# Antibody contacts with a transposase domain

The target is a bacterial transposase IS30-like HTH domain-containing protein. Its site combines a helical surface, bearing both hydrophobic and charged side chains, with an adjoining acidic loop.

Target sequence: MATYPSLVKKRMRTFYRSLNERDRRHYAAIEALKLGHGGIGYISQVLGCDQKTISREITELESDIEPSDPLRKKEEAVNA

The binder is an antibody Fv made of VH and VL chains, each numbered sequentially rather than by an antibody convention.

Starting design: VH: EVQLQQSGPELVKPGASVKMSCKASGYTFTRRFMHWVKQKPGQGLEWIGYIIPFTGEPKYNEKFKGKATLTSDKSSSTAYMELSSLTSEDSAVYYCARGFVLSYWGQGTLVTVSA VL: DIVMTQSPATLSVTPGDRVSLSCRASQSIEKNLHWYRQKSHESPRLLIKYASTLMSGIPSRFSGSGSGSDFTLSINSVEPEDVGVYYCQNGNPLSYTFGSGTKLEIK

The two are predicted to dock like this:
Amino acid sequence: MATYPSLVKKRMRTFYRSLNERDRRHYAAIEALKLGHGGIGYISQVLGCDQKTISREITELESDIEPSDPLRKKEEAVNA
Amino acid sequence: EVQLQQSGPELVKPGASVKMSCKASGYTFTRRFMHWVKQKPGQGLEWIGYIIPFTGEPKYNEKFKGKATLTSDKSSSTAYMELSSLTSEDSAVYYCARGFVLSYWGQGTLVTVSA
Amino acid sequence: DIVMTQSPATLSVTPGDRVSLSCRASQSIEKNLHWYRQKSHESPRLLIKYASTLMSGIPSRFSGSGSGSDFTLSINSVEPEDVGVYYCQNGNPLSYTFGSGTKLEIK
């Protein structure tokens, strides 16, 4: 079940930790998608991030509607 | 809106290489996969591979390893495909398509390899 | 590789007909099946993702069903603008493959 060598996992964690919060979610989702079945669970363990967070971001990647850029999200928040 | 604008048609000789582009707009380039698909005249669709602009990592259909090279440039929101050692079998329309599923497509780049 | 088999190769119909296009995978792909339509001289267009989810802007006369290895795209009442070639696709991120297509034409 382990897919990556320890050195690779260390490099993934280092890269992950260098990212802002939005990009961390995106990176985790990308890596999970690459692995297919079982990828969400594996990446959650490797990166120490929540499976539901990965699943939500994957759903966003599969959407045909673009999430707003930061400017659009600010406009939506103001209207809420 | 999401647009994928591909480079123009190419007429090339056997044995040469060609590099085509797919310029993305209307979304954050690094947040979606970019796929490439081949369609020979009058034939079906064949998946070539994808590039992940966020990491720069490509993945290839085994049939296209050594034939196609996928790259991207984050600063210009552009994906590239280079085809090497061209033969008549490479004459086709090549599409870029965005997403985990192929939800948006470019207009296609016609490559004609003339003997 | 997973082979995607589409039938029939060509389907000639009259406007208003109900039609069904078949797609069969050589092994189970669960619901990782997507449908595209390509009109003459156009790029393909995604119609249905994950076997049954209609994309935004696709008319409700289109529907998809199936899971495992047998999938169907249905058009409840064909309209002239529905002509084109319909492709199914295995959307498995490790290996993408397209079916050979079904050409839908009006008599």
């Amino acid at each position: 079940m382990a897919t990556y060598p320890s050195l690779v996992k260390k490099r993934m964690r280092t890269f992950y930790r260098s990212l802002n919060e939005r990009d961390r979610r995106h990176y985790a989702a990308i890596e999970a998608l690459k692995l297919g079945h079982g990828g969400i669970g594996y990446i959650s363990q490797v990166l120490g991030c929540d499976q539901k967070t990965i699943s939500r971001e994957i759903t966003e990647l599969e959407s045909d509607i673009e999430p707003s850029d930061p400017l659009r999200k600010k406009e939506e928040a103001v209207n809420a | 809106e999401v647009q994928l604008q591909q480079s123009g048609p190419e007429l090339v000789k056997p044995g040469a290489s060609v590099k085509m582009s797919c310029k993305a707009s209307g979304y954050t380039f690094t947040r979606r996969f970019m796929h490439w698909v081949k369609q020979k005249p009058g034939q079906g669709l064949e998946w070539i591979g994808y590039i992940i602009p966020f990491t720069g990592e490509p993945k290839y259909n085994e049939k296209f390893k050594g034939k196609a090279t996928l790259t991207s440039d984050k600063s210009s929101s552009t994906a590239y495909m280079e085809l090497s050692s061209l033969t008549s079998e490479d004459s086709a329309v090549y599409y870029c398509a965005r997403g985990f599923v192929l939800s948006y497509w470019g207009q296609g780049t016609l490559v004609t390899v003339s003997a | 590789d997973i082979v995607m088999t589409q039938s029939p190769a060509t389907l000639s119909v009259t406007p208003g007909d109900r039609v069904s296009l078949s797609c069969r995978a050589s092994q189970s792909i669960e619901k990782n099946l997507h449908w595209y339509r390509q009109k003459s001289h156009e790029s393909p267009r995604l119609l249905i993702k994950y076997a049954s989810t209609l994309m935004s802007g696709i008319p409700s006369r289109f529907s998809g069903s199936g899971s495992g290895s047998d999938f169907t795209l249905s058009i409840n009442s064909v309209e002239p603008e529905d002509v084109g070639v319909y492709y199914c696709q295995n959307g498995n991120p490790l290996s993408y493959t397209f079916g050979s297509g079904t050409k839908l034409e009006i008599k």

All structures and binding effects here are computed, and would need experiments to confirm them. Each design is built from, and compared with, the best so far, called the incumbent.

## The helical face and the acidic loop

What does VH Thr30Asp do to predicted affinity? The threonine has a backbone hydrogen bond with target His26.

Nothing meaningful, so the starting design remains the incumbent. Aspartate keeps that bond, which probably depends little on the side chain.

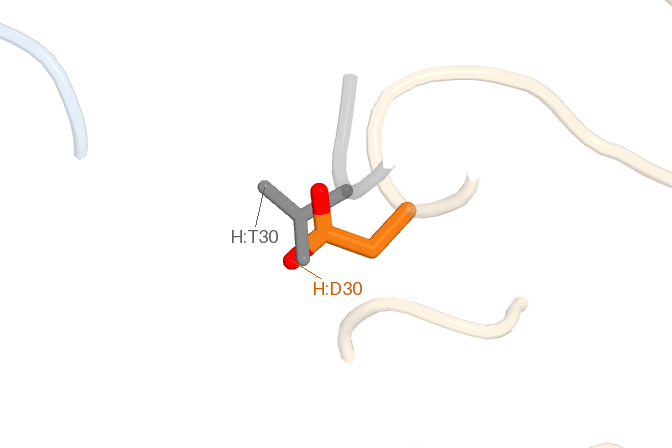
VH Thr30Asp, with the old side chain gray and the new one orange; target residues, blue in close-ups, are too distant to appear here. The close-ups each come from a single predicted structure, whose polar contacts are dashed; the text goes by what most predictions agree on, which may be fewer bonds.

Do VH Tyr27Gln, Arg31His and Phe54Tyr compromise recognition? VH Tyr27 rests against target Glu66, while VH Arg31 pairs with target Glu57, touches His26 and lies near Arg22. VH Phe54 nestles among target Phe15, Leu19, Asp23, His26, Tyr27 and Ile30.

Yes, predicted recognition is severely compromised, and the changes are dropped. No reliable binding arrangement emerges, so the cause cannot be traced to one change.

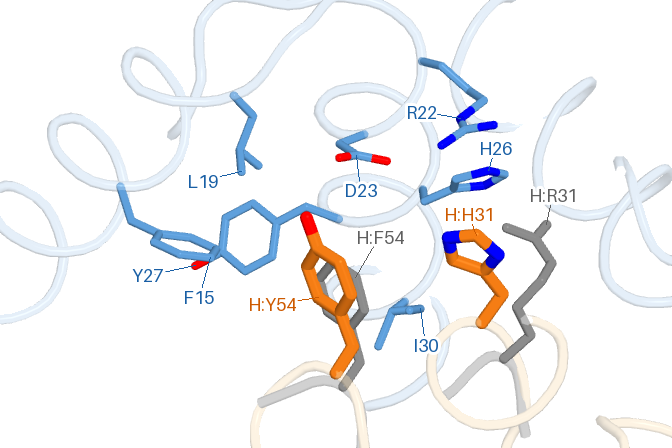
VH Phe54Tyr and Arg31His with target Phe15, Arg22, His26 and Tyr27.

Does VH Tyr27Asn, replacing the ring that lies against target Glu66, damage binding?

It does; predicted binding suffers, and tyrosine stays. Asparagine scarcely reaches Glu66, and VH Phe33 loses contact with target Ile30. The ring may help position CDR-H1 as a whole.

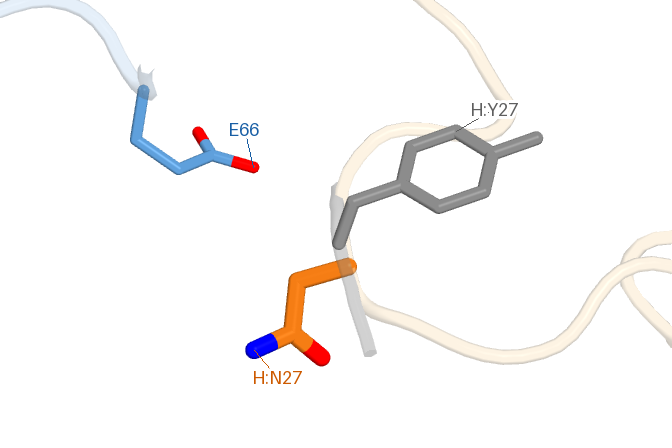
VH Tyr27Asn beside target Glu66.

Following VH Phe54Leu and VL Met55Gln, how does the binder compare with the incumbent? The phenylalanine covers the patch around target Tyr27; the methionine has no lasting target contact.

It is predicted to bind comparably, and neither change is kept. Leucine retains target Asp23, His26 and Tyr27, glutamine grazes target Asp64, and VH Arg31 gains a backbone hydrogen bond with target His26. A smaller hydrophobic residue appears sufficient for this patch.

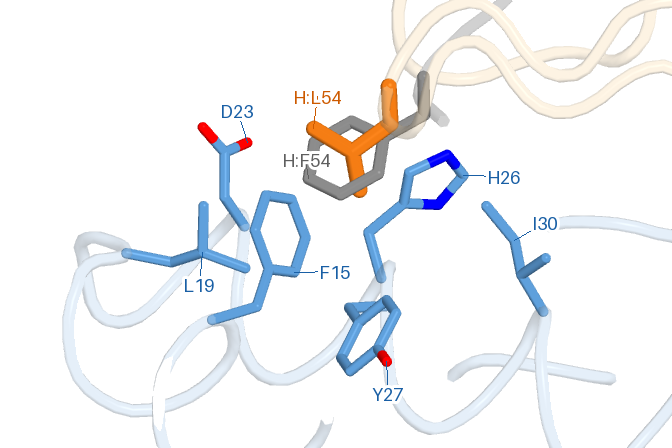
VH Phe54Leu with target Phe15, Leu19, Asp23, His26, Tyr27 and Ile30.

## CDR-H3 and its neighbors

What does VH Arg98Lys do to affinity? This CDR-H3 arginine forms a salt bridge with target Glu66.

It raises predicted affinity, making this design the incumbent. Lysine preserves the bridge and adds a hydrogen bond to the backbone of target Asp64. Its compact charged tip may suit the loop in this particular setting.

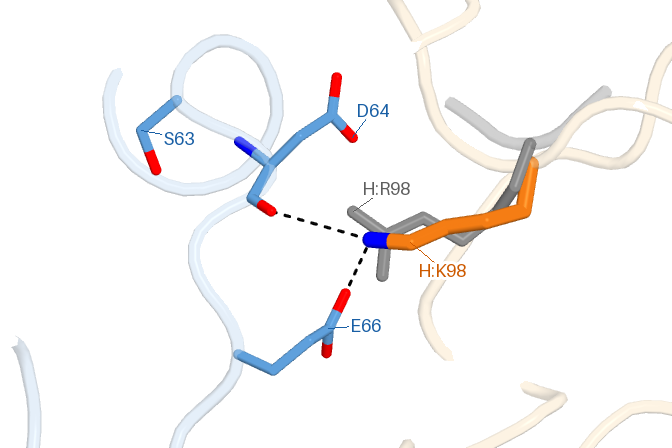
VH Arg98Lys with target Ser63, Asp64 and Glu66.

Do VH Phe100Leu and Val101Ala compromise recognition? The phenylalanine sits against target Leu33 and Glu62, while the valine only brushes Glu62 and Asp64.

No, predicted recognition improves, and both are carried forward. Leucine keeps the ring's partners and adds target Leu61; alanine makes no persistent contact. VL Tyr50 loses its hydrogen bond to target Glu62. A better hydrophobic fit may outweigh that loss, though neither change is tested alone.

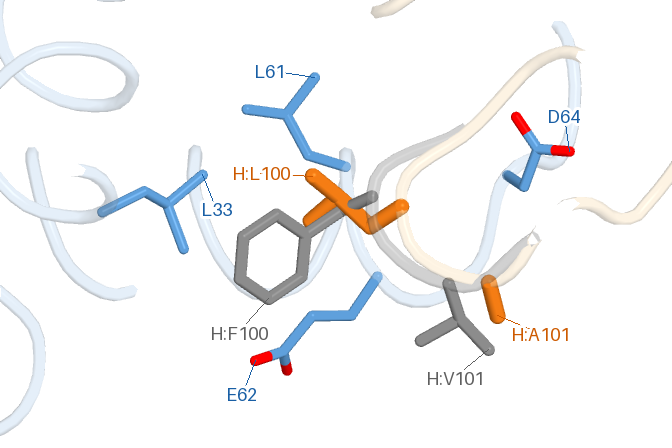
VH Phe100Leu and Val101Ala with target Leu33, Leu61, Glu62 and Asp64.

Does the reversal VH Lys98Arg damage binding? In the incumbent, lysine now bridges to both target Asp64 and Glu66.

It doesn't; predicted binding is stable, and the incumbent keeps lysine. Arginine makes the same bridges, although VH Arg32 loses its packing against Asp64. With this version of CDR-H3, either positive residue seems adequate.

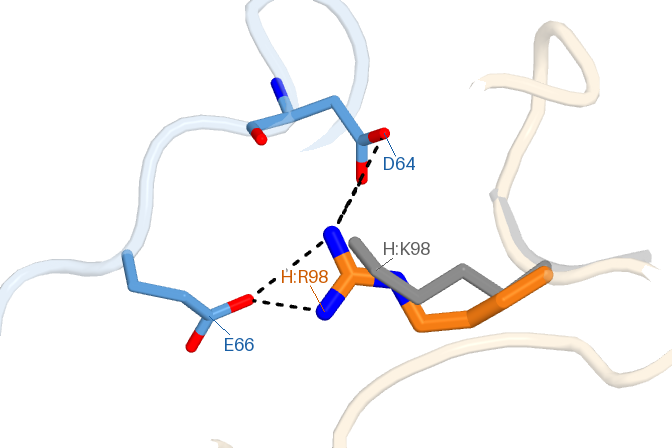
VH Lys98Arg with target Asp64 and Glu66.

Following VH Ser103Gly and VL Tyr50Leu, how does binding compare with the incumbent's? The serine hydrogen-bonds to target Asp64, and the CDR-L2 tyrosine leans on target Glu62.

Predicted binding is worse, so both changes are discarded. Each replacement only skims its partner, and VH Arg32 loses its packing on target Asp64 and its bond to the Ile65 backbone. Removing the serine hydroxyl, the ring or both probably loosens the hold on this acidic stretch.

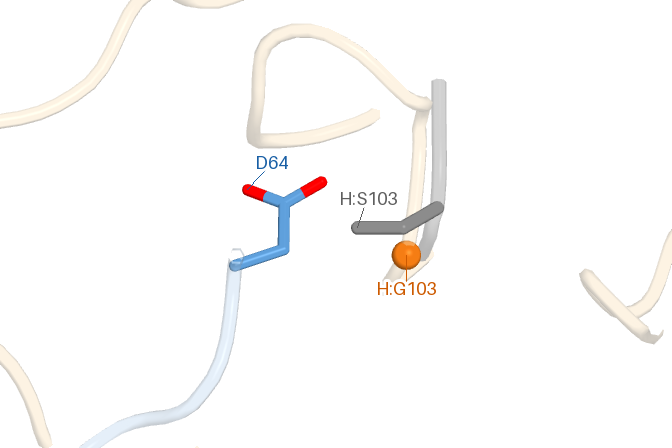
VH Ser103Gly beside target Asp64.

## Charges and packing across the site

What does VH Arg31Phe do to affinity? The CDR-H1 arginine forms a salt bridge with target Glu57 and touches His26 and the similarly charged Arg22.

It lowers predicted affinity sharply, and arginine stays. Phenylalanine meets target Asp23, His26 and Ile30 but cannot make the bridge. VH Thr30 loses its bond to target His26, and VH Arg32 its hold on target Asp64. New packing, by VH Phe33 on target Leu33 and VL Leu94 on target Gly36, apparently cannot replace these polar interactions.

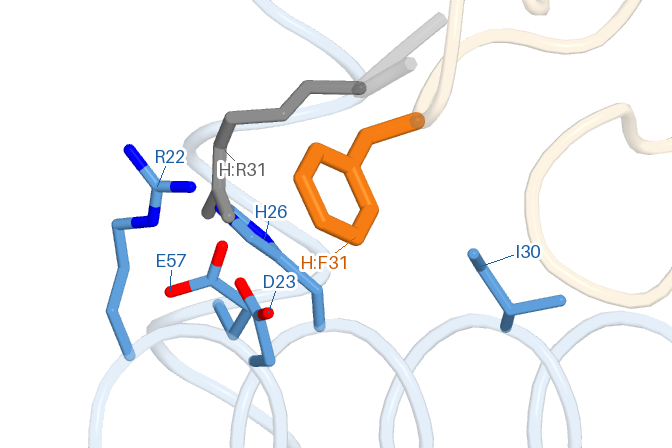
VH Arg31Phe with target Arg22, Asp23, His26, Ile30 and Glu57.

Do VH Phe54Trp, VH Gly99Pro and VL Glu30Asp compromise recognition? The phenylalanine occupies the patch around target Tyr27; the glycine and glutamate lightly touch target Asp64 and His37, respectively.

Yes, predicted recognition is far worse, and the incumbent stands. The complex cannot be modelled with confidence. Tryptophan might crowd the patch, or proline distort CDR-H3, but there are no dependable contacts to settle it.

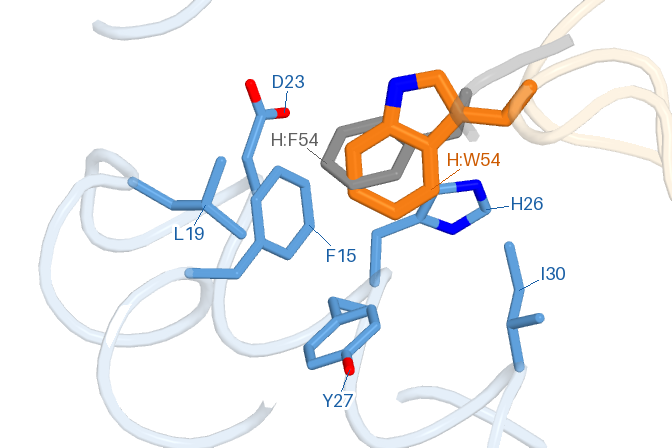
VH Phe54Trp with target Phe15, Leu19, Asp23, His26, Tyr27 and Ile30.

Do VH Arg31Asn and Gly99Ile damage binding? They replace the arginine paired with target Glu57 and the glycine at the edge of target Asp64.

They do; predicted binding suffers greatly, and neither is kept. The binder's placement is again uncertain. Losing the salt bridge would fit the other replacements of VH Arg31, although isoleucine may also be too bulky for the glycine's place.

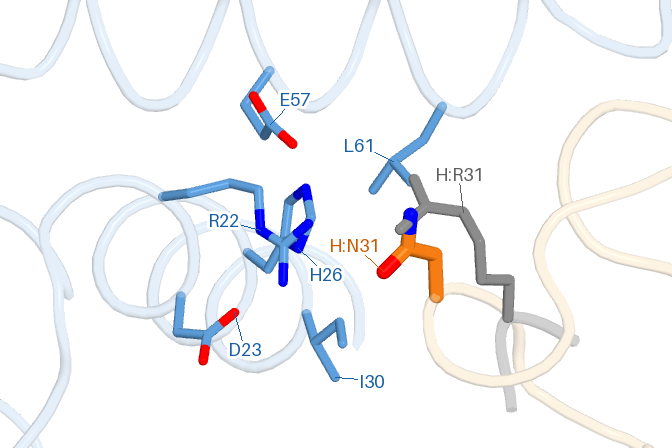
VH Arg31Asn with target Arg22, His26, Glu57 and Leu61.

Following VH Arg32Asn and VL Lys49Tyr, how does the binder compare with the incumbent? The arginine bridges to target Asp64 and Glu66 and bonds to the Ile65 backbone. The framework lysine bonds to the backbones of target Glu62 and Ser63.

It is predicted to bind worse and is set aside. The binder shifts, leaving asparagine hardly touching Asp64, while tyrosine contacts Ile65 and hydrogen-bonds to Glu66. CDR-H3 gains packing on Ile65 and a bond to the Asp64 backbone, but the VH Lys98 salt bridge and VH Ser103 hydrogen bond to Asp64 disappear. Removing positive charge beside an acidic loop is a plausible cause.

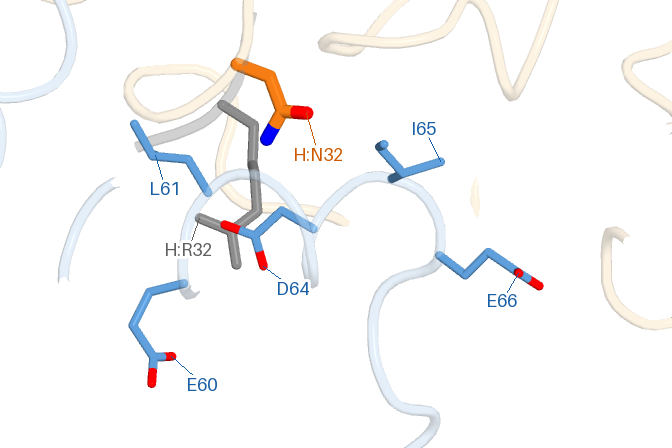
VH Arg32Asn with target Glu60, Asp64, Ile65 and Glu66.

What do VH Phe33Leu and Leu100Lys do to affinity? The phenylalanine rests on target Ile30, and the leucine on target Leu33, Leu61 and Glu62.

They lower predicted affinity greatly and are dropped. No trustworthy complex emerges. Burying lysine's charge between leucines could be costly, but so could losing the ring.

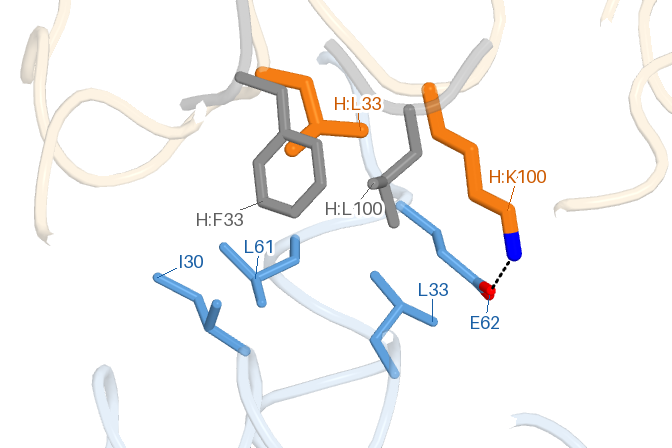
VH Leu100Lys and Phe33Leu with target Ile30, Leu33, Leu61 and Glu62.

## CDR-H2, CDR-L3 and the helical face

Do VH Phe54Leu, VH Glu57Asp and VL Pro93Ile compromise recognition? The phenylalanine covers the patch around target Tyr27. The glutamate pairs with target Lys34 but lies near the negative Glu31, and the proline touches target Leu33.

No, predicted recognition improves, and all three enter the incumbent. Leucine contacts target Asp23, His26 and Tyr27; aspartate gives up both the bridge and the repulsion; isoleucine reaches target Leu33 and Lys34. VH Arg31 also gains a bridge to target Glu60, and VH Thr55 meets target Phe15. Broader CDR-L3 packing or reduced repulsion may help, but their contributions cannot be separated.

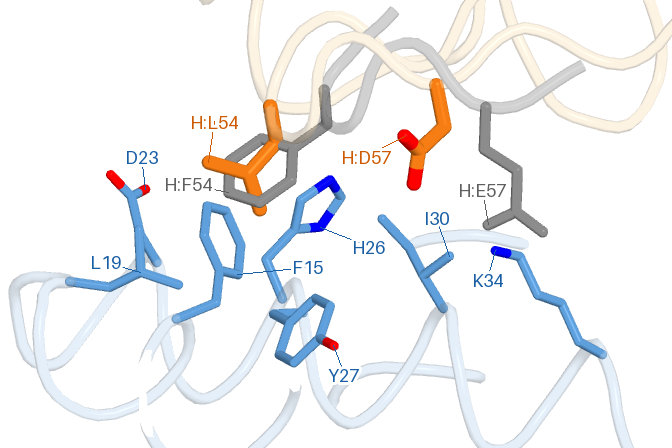
VH Phe54Leu and Glu57Asp with target Phe15, Asp23, His26, Tyr27 and Lys34.

Does VH Phe33Trp, enlarging the CDR-H1 ring against target Ile30, damage binding?

It does; predicted binding suffers, and phenylalanine stays. Tryptophan still touches Ile30, which VH Leu54 now reaches too, but VH Thr30 loses its backbone bond with target His26. The extra bulk may nudge CDR-H1 out of position.

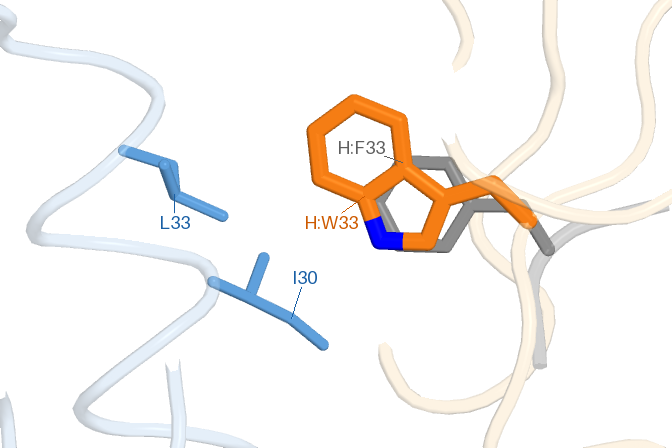
VH Phe33Trp with target Ile30 and Leu33.

## Around target Glu66

Following VH Gly26Lys, Tyr27Phe and Thr28Lys, how does the binder compare with the incumbent? The glycine grazes target Glu66 and Ser68, the tyrosine lies against Glu66, and the threonine brushes target Arg22.

It is expected to bind worse, so none is kept. VH Lys26 scarcely meets Glu66, and phenylalanine preserves the packing there. VH Lys28 puts positive charge near target Arg22, while VH Arg31 loses its bridge to target Glu60. Repulsion and the lost bridge may both contribute.

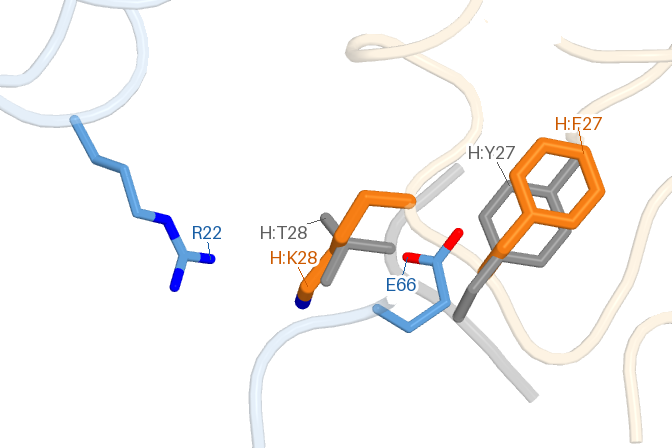
VH Tyr27Phe and Thr28Lys with target Arg22 and Glu66.

What does VH Lys98Arg do to the present incumbent's affinity? Lysine still pairs with target Asp64 and Glu66.

Nothing meaningful; predicted affinity holds steady, and lysine remains. Arginine reproduces both bridges, again suggesting that charge matters more than shape here.

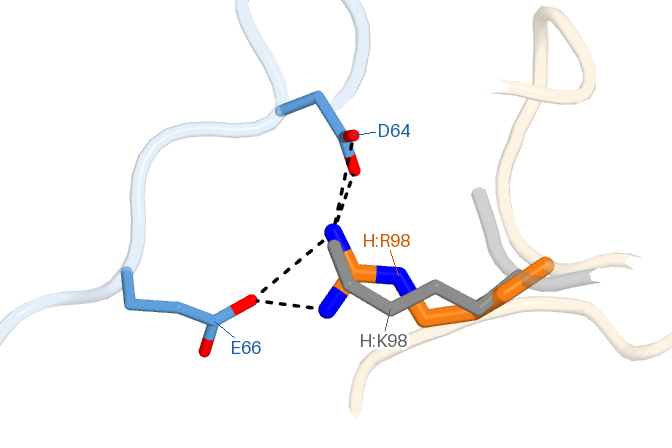
VH Lys98Arg beside target Asp64 and Glu66.

Do VH Tyr27Gly and Leu54Ser compromise recognition? The tyrosine contacts target Glu66, and the leucine target Asp23, His26 and Tyr27.

Yes, predicted recognition is badly compromised, and the incumbent stands. Both replacements make only glancing contact. VH Thr28 gains a backbone bond with target Glu66, but VH Thr30, Arg31 and Arg32 lose polar links to target His26, Glu60 and Asp64, respectively. Stripping packing from both regions probably unsettles the residues between them.

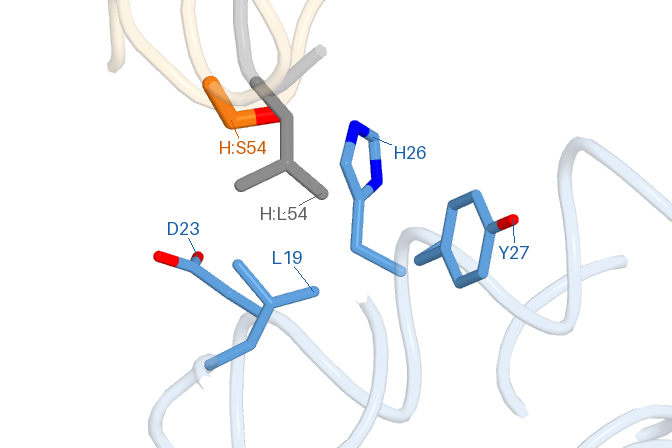
VH Leu54Ser with target Leu19, Asp23, His26 and Tyr27.

## The whole interface

The best design carries VH Phe54Leu, Glu57Asp, Arg98Lys, Phe100Leu and Val101Ala, plus VL Pro93Ile. It is predicted to bind far better than the starting design, with a confidently modelled interface.

Final design: VH: EVQLQQSGPELVKPGASVKMSCKASGYTFTRRFMHWVKQKPGQGLEWIGYIIPLTGDPKYNEKFKGKATLTSDKSSSTAYMELSSLTSEDSAVYYCAKGLALSYWGQGTLVTVSA VL: DIVMTQSPATLSVTPGDRVSLSCRASQSIEKNLHWYRQKSHESPRLLIKYASTLMSGIPSRFSGSGSGSDFTLSINSVEPEDVGVYYCQNGNILSYTFGSGTKLEIK

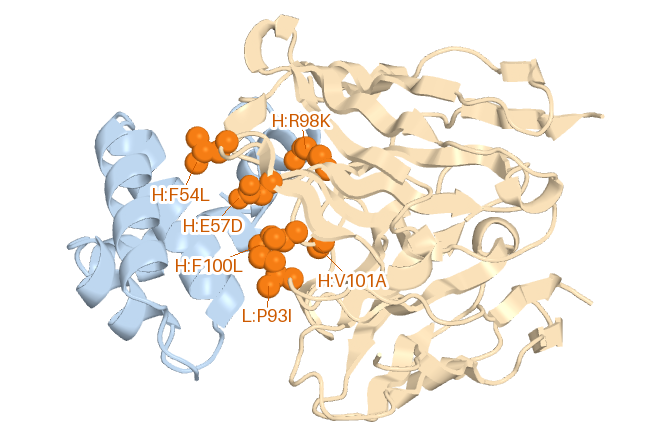
The final complex, with the target pale blue, the binder pale orange and side chains that differ from the start as orange spheres.

The predictions favor positive charge placed against the target's acidic residues: arginine at VH 31 for target Glu57 and Glu60, arginine at VH 32 for Glu60, Asp64 and Glu66, and lysine or arginine at VH 98 for Asp64 and Glu66. VH Ser103 and VL Lys49 add hydrogen bonds, while the rings of VH Tyr27 and VL Tyr50 lie against target glutamates.

On the helices, they favor moderately sized hydrophobic side chains: phenylalanine at VH 33 for target Ile30, leucine or phenylalanine at VH 54 for the patch around target Tyr27, leucine at VH 100 for target Leu61, and isoleucine at VL 93 for target Leu33 and Lys34. The last three preferences rest on combined changes.

They disfavor phenylalanine at VH 31, asparagine at VH 27 and tryptophan at VH 33. Combined changes also caution, less conclusively, against replacing VH Gly99, putting serine, tyrosine or tryptophan at VH 54, and adding lysine beside target Arg22 or among the target's leucines.